The target is a GAF domain-containing protein from Streptomyces, possibly just one domain of it.

Target sequence: MRLLGRSGDGAAAEDFGFLGLLLAGDRDIAGFVERTIGQVVAYDERRGTDLLRTLDAYFTCGMSPARTKDELHVHVNTVAQRLERVGRLLGEDWQSPARALEIQLALRLHRLSAPPRH

Starting binder, a 90-residue miniprotein: SMSLKEILELAKKYLEEAKEALKNAEKYPAGDIISPIDNLHYQLFKYEEEKEEEEKDEEDKELIKQIEEIIAEMKKILKKFKAVKAAKAQ

The two are predicted to dock like this:
Amino acid sequence: MRLLGRSGDGAAAEDFGFLGLLLAGDRDIAGFVERTIGQVVAYDERRGTDLLRTLDAYFTCGMSPARTKDELHVHVNTVAQRLERVGRLLGEDWQSPARALEIQLALRLHRLSAPPRH
Amino acid sequence: SMSLKEILELAKKYLEEAKEALKNAEKYPAGDIISPIDNLHYQLFKYEEEKEEEEKDEEDKELIKQIEEIIAEMKKILKKFKAVKAAKAQ
Repeated sequence: MRLLGRSGDGAAAEDFGFLGLLLAGDRDIAGFVERTIGQVVAYDERRGTDLLRTLDAYFTCGMSPARTKDELHVHVNTVAQRLERVGRLLGEDWQSPARALEIQLALRLHRLSAPPRH
Repeated sequence: SMSLKEILELAKKYLEEAKEALKNAEKYPAGDIISPIDNLHYQLFKYEEEKEEEEKDEEDKELIKQIEEIIAEMKKILKKFKAVKAAKAQ
């Protein structure tokens, strides 16, 4: 795949998602994480909710609400309501293959670099 | 969607149910406190989707604060509930 820009600036990096992160010389990891899952992180911090944890469990459980509710020890309707909010915050295409890959990478980077406050 | 006053009344009901569950922790799963907390968050989320931030008056802000205070109290009850359940499981 050819790069869109000749200089590989931040705008070009954003156009390629995680591939742009790998191709960019400065590796703006925090920016990628913020653009990808920042709205979920902020919502959880503001409301004291578990959307990010639920999102991570959902991917780990093979995108199965039934397995996710068992992992989290909540009702399946709780999982459904949490994931509905995730979709409203991240965009309704969040489960598409490209977005799901970016979100899973952002979740891992977030866990390694910026643990939840309090 | 529910009005803020309806959400507040629901939160008051859920708080009393959480207190009852704590008194009889052996009879109830933690989900009986967790699910109501999540439903309150969900109802607030749905309400805020329909309202611009500038559309909230002082009464709306006060109602939201009261709902959030009840949620915080329910979370404290949940923490005590889990501690009681863990102690009895030993």

All structures and outcomes here were computed from models of the interface, and none was measured.

The first design made the change F45Y, and the binder plausibly bound far worse for it. F45, on the binder's second helix, had nestled against the target's Y43, R85, R88 and L89. Tyrosine kept the arginines but lost Y43 and L89, while the binder's H41 and E68 both let go of target R47. The extra hydroxyl probably did not fit a spot lined by a ring, a leucine and the greasy stems of arginines.

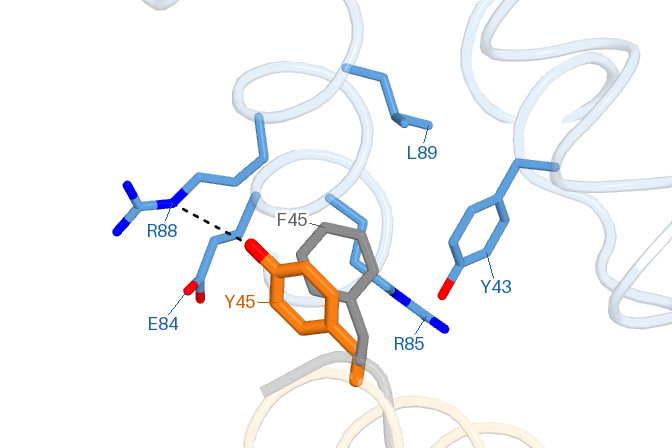
F45Y beside target Y43, E84, R85, R88 and L89, with the old side chain in gray, the new one in orange and target residues in blue. The close-ups each come from a single predicted structure, whose polar contacts are dashed; the text counts only contacts that most of the models share.

According to the prediction, H41K made the binder much worse at holding the target. H41, one turn from F45, had rested on target R47 and T49. With lysine, the model could not place the binder reliably, so there were no new contacts to read. Repulsion from the nearby target arginines is a reasonable guess.

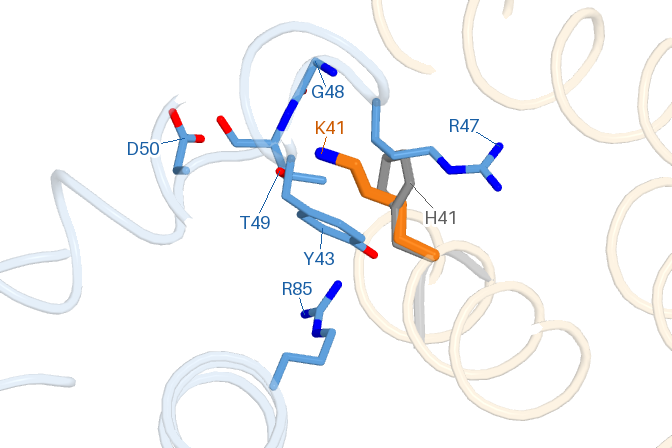
H41K laid onto the parent's pose, near target Y43, R47, T49 and R85.

With Y42K, F45L and E68I made together, binding was likely to be far poorer. In the parent, Y42 lay against target Q81 and E84, F45 filled the patch by Y43 and L89, and E68 reached from the third helix to form a salt bridge with R47. The variant had no dependable binding position. Both rings and an acid went at once, so no single change could be blamed.

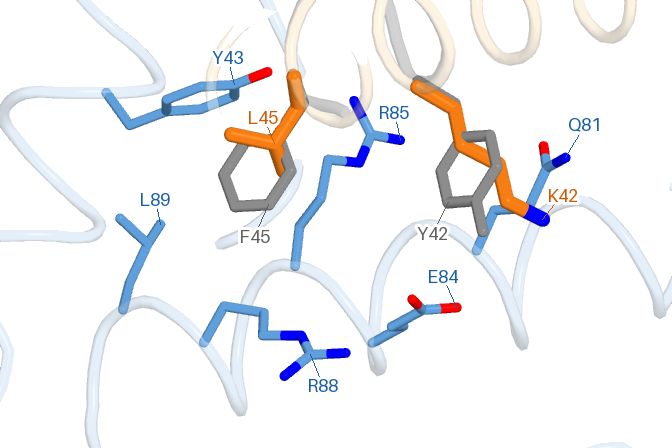
F45L and Y42K laid onto the parent's pose, with target Y43, Q81, E84, R85, R88 and L89.

Y42F gave a design expected to match the parent, which stayed in place. Removing the hydroxyl cost the hydrogen bond to target E84, but the ring still lay on Q81 and E84 and now touched R85 too. Elsewhere, binder D32 gained a hydrogen bond to target H75. This suggested that the ring mattered more than its hydroxyl.

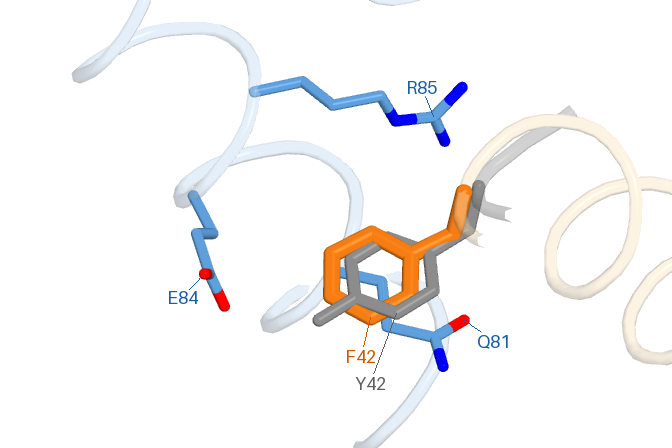
Y42F with target Q81, E84 and R85.

The E48W variant's modelled grip on the target was much looser than before. E48, further along the second helix, had formed a salt bridge with target R47, and with tryptophan the binder's placement became uncertain. Either the lost charge or the added bulk could have been responsible.

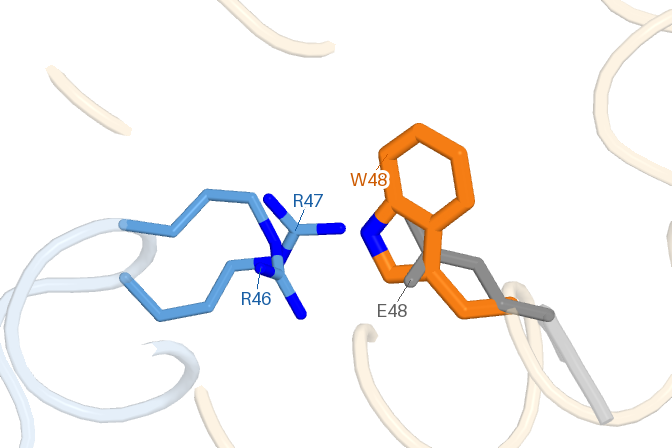
E48W with target R46 and R47.

The computed verdict on E48Q was sharply reduced binding. Glutamine is nearly the size of glutamate but neutral, and it only grazed target R47 where the salt bridge had been. Since both replacements removed the acid, this parent seemed to depend on the negative charge there.

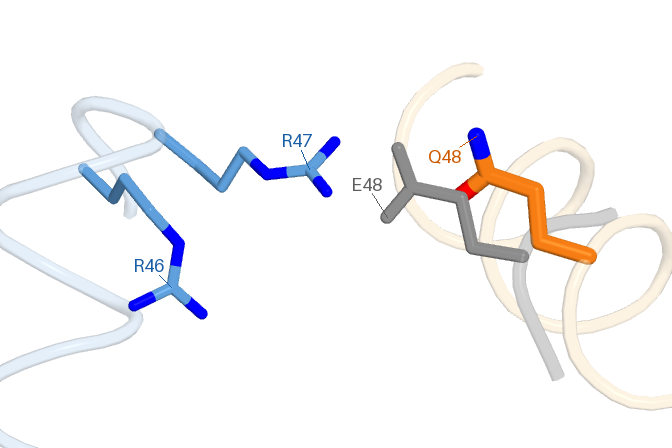
E48Q with target R46 and R47.

With Y42R in place, the binder plausibly bound far worse. Arginine might in principle have paired with target E84, tyrosine's old hydrogen-bond partner, but no trustworthy complex emerged. The likely costs were losing the ring that lay on Q81 and E84 and bringing a positive charge close to target R85.

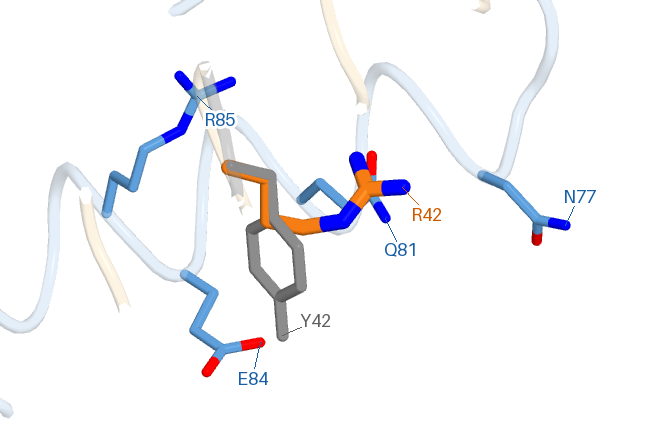
Y42R laid onto the parent's pose, with target N77, Q81, E84 and R85.

The prediction had Y42G making the binder worse at holding the target. With no side chain, position 42 lost Q81 and E84 and just brushed R85, and binder H41 came away from target R47. Glycine also tends to weaken a helix. That it fell less than arginine suggested an empty site was easier to tolerate than a positive charge.

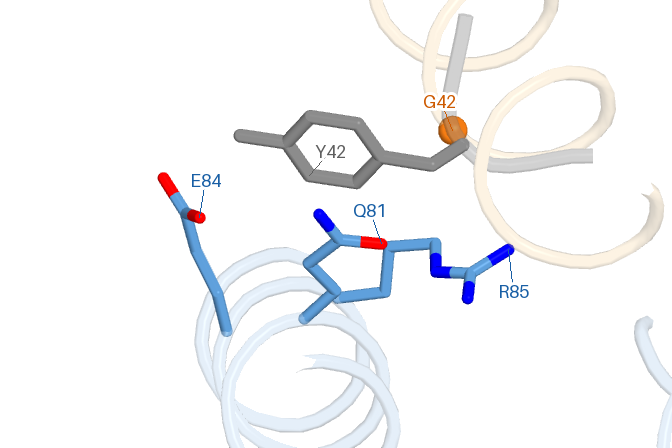
Y42G with target Q81, E84 and R85.

With H41D, binding was likely to be better, and this design became the parent. Histidine had simply leaned on target R47 and T49. Aspartate formed salt bridges with both R47 and R85, hydrogen-bonded to Y43, and sat snugly against Y43 and T49. A short acid apparently suited this gap between arginines, which fitted the lysine result too. Binder E48 lost its bridge to R47, perhaps because D41 had taken over that job.

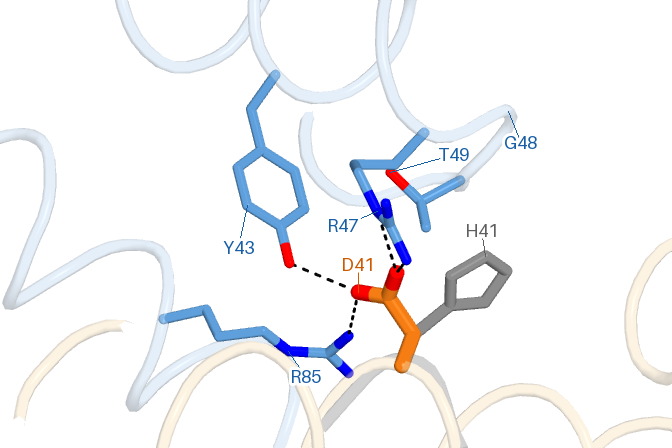
H41D with target Y43, R47, G48, T49 and R85.

D41M was predicted to leave the new parent the better binder by a wide margin. Methionine kept only the contact with target T49, giving up the salt bridges and the hydrogen bond to Y43. A hydrophobic chain evidently could not replace those polar interactions.

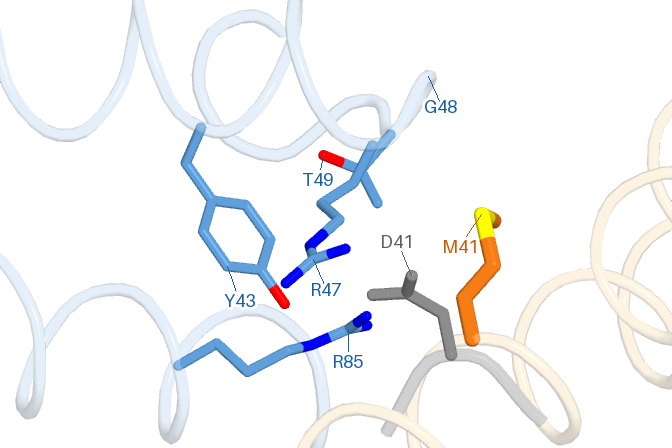
D41M with target Y43, R47, G48, T49 and R85.

The D41Q variant's computed grip was far looser than the parent's. Glutamine touched target T49 and hydrogen-bonded to the backbone of G48, but lost aspartate's links to Y43, R47 and R85. Binder E48 recovered its bridge to R47, while binder N39 and K75 lost their hydrogen bonds to target Q81 and the R47 backbone. Polarity alone seemed insufficient at position 41, where the charge, and perhaps the short reach, counted.

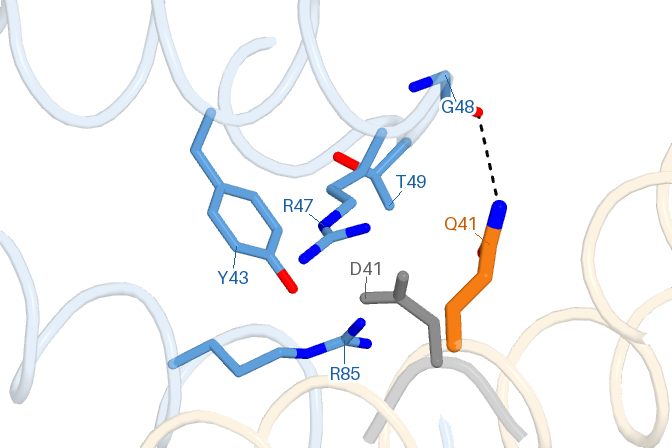
D41Q with target Y43, R47, G48, T49 and R85.

The modelled verdict on G31A, K46D and K75M together was essentially unchanged binding, so none was kept from this design. At the start of the second helix, G31 had skimmed target H73, whereas alanine settled against V74. K46 had paired with target E84 while sitting near the like-charged R88, and aspartate paired with R88 instead. On the third helix, M75 gave up lysine's hydrogen bonding to the backbone of target R47 and G48 and only grazed G48. Binder D32 gained a hydrogen bond to target H75, and D41 lost its packing on Y43. Gains and losses may have cancelled.

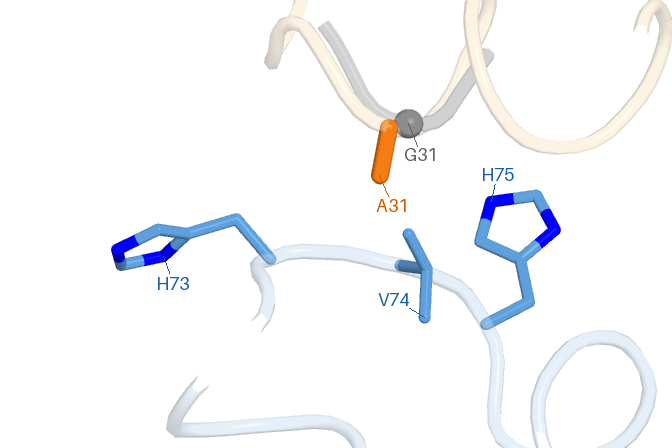
G31A, one of this design's changes, with target H73, V74 and H75.

With K23A, the binder plausibly bound about the same, and the parent was retained. Position 23 lies on the first helix, and neither residue made lasting contact with the target. Binder D41 again lost its packing on target Y43, with no obvious connection to so remote a change.

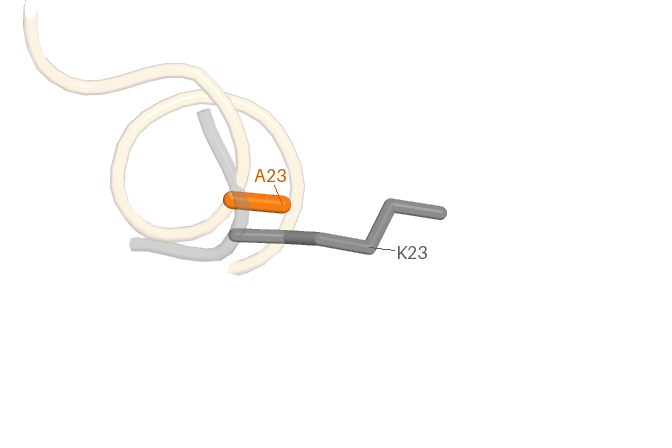
K23A, with no target residue close enough to be drawn.

According to the model, E49M made the binder no better or worse at holding the target, and it was not carried forward. Methionine lay along target R88 in place of glutamate's salt bridge. Binder F45 picked up target L89, while K46 left both its partner E84 and its repulsive neighbor R88. Arginine has a hydrocarbon stem as well as a charged tip, which may be why either residue served.

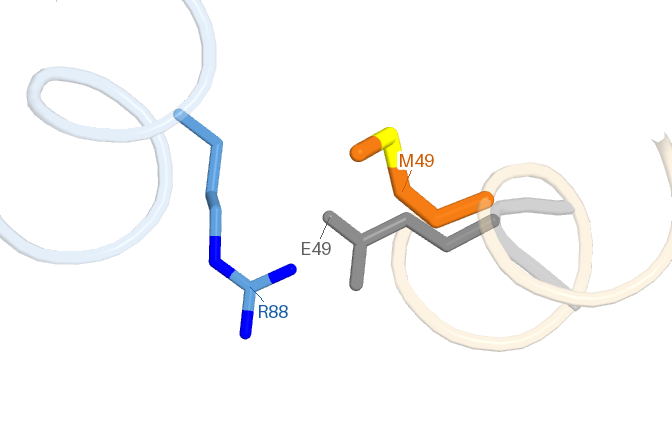
E49M with target R88.

With F45I, binding was likely to be much poorer. In this parent, F45 lay against target Y43, R85 and R88, and with isoleucine the model found no convincing way to dock the binder. Taken with the tyrosine result, this implied that the site needed a flat, nonpolar ring, and that hydrophobicity alone was not enough.

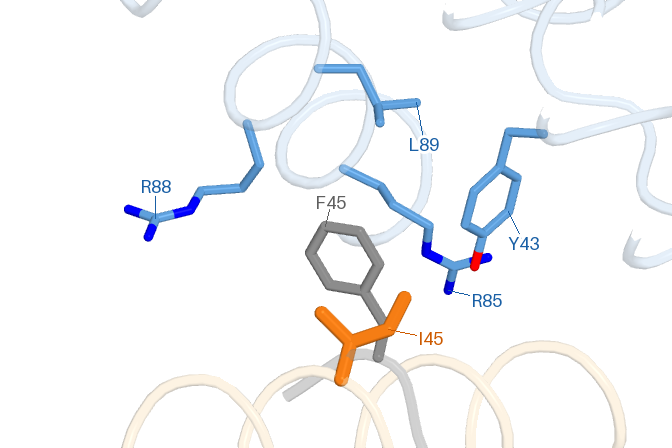
F45I with target Y43, R85, R88 and L89.

G31A on its own was predicted to outperform the parent, and it became the new one. As before, alanine exchanged a glancing contact with target H73 for packing on V74, and binder D32 hydrogen-bonded to target H75. The methyl group probably gave the valine a small hydrophobic partner and may have steadied the helix. In the earlier combination, K46D, K75M or the pair had apparently masked this benefit.

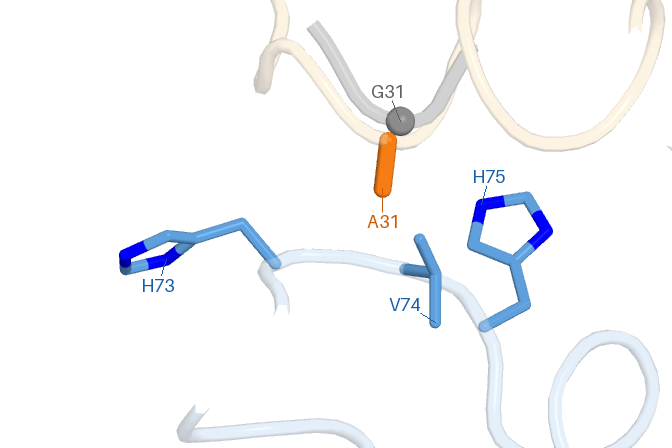
G31A with target H73, V74 and H75.

With S35A, K75M and K76E together, the modelled grip was tighter than before, and all three were kept. S35 had packed on target H75 and hydrogen-bonded to its backbone and to T78, whereas alanine touched both only lightly. M75 lost lysine's hydrogen bond to the backbone of target G48 and merely brushed R47 and G48. Position 76 had no lasting target contact either way. Meanwhile, binder A31 gained packing on target H75, and F45 on L89. The contacts did not clearly explain the gain. Closer packing or less positive charge facing an arginine-rich target may have helped, but no single change could be credited.

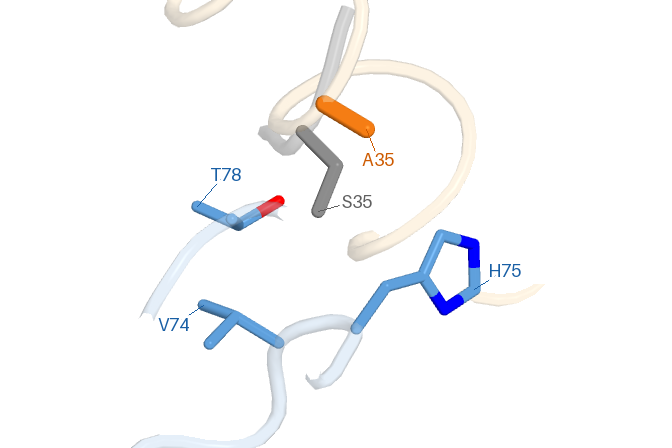
S35A, one of this design's changes, with target V74, H75 and T78.

That last design was the best overall, carrying G31A, S35A, H41D, K75M and K76E. It was predicted to bind far better than the starting binder, with a confidently modelled interface.

Final sequence: SMSLKEILELAKKYLEEAKEALKNAEKYPAADIIAPIDNLDYQLFKYEEEKEEEEKDEEDKELIKQIEEIIAEMMEILKKFKAVKAAKAQ

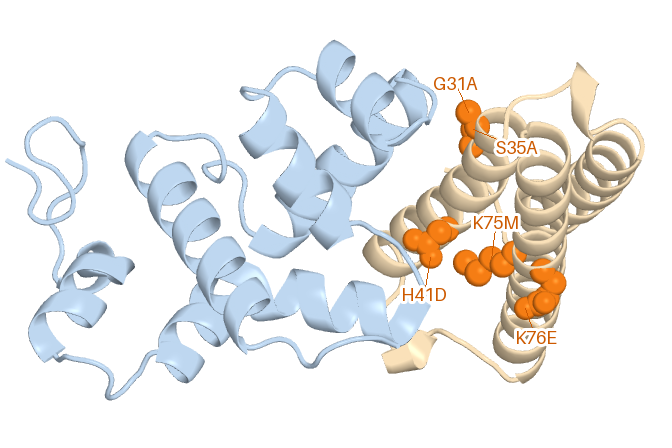
The final complex, with the target in pale blue, the binder in pale orange and side chains that differ from the start as orange spheres.

For this target, the predictions favored a helix that presented acids to the arginines and rings to the surfaces between them. At binder position 41 they favored aspartate, bridging target R47 and R85 and hydrogen-bonding to Y43. Binder D38 paired with target R82 and R85, and E68 with R47, though neither was tested alone. Position 45 wanted phenylalanine against target Y43, R85, R88 and L89, and position 42 an aromatic ring, tyrosine or phenylalanine, over Q81, E84 and R85. Alanine at 31 suited target V74, with binder I34 packing alongside and D32 reaching target H75. Position 49 accepted glutamate or methionine against target R88.

The predictions argued against lysine, methionine or glutamine at 41, tyrosine or isoleucine at 45, and arginine or glycine at 42. They also argued against removing the acid at 48, at least while 41 was still histidine. Above all, they favored keeping an acid on target R47 and keeping new positive charge out of the middle of the interface.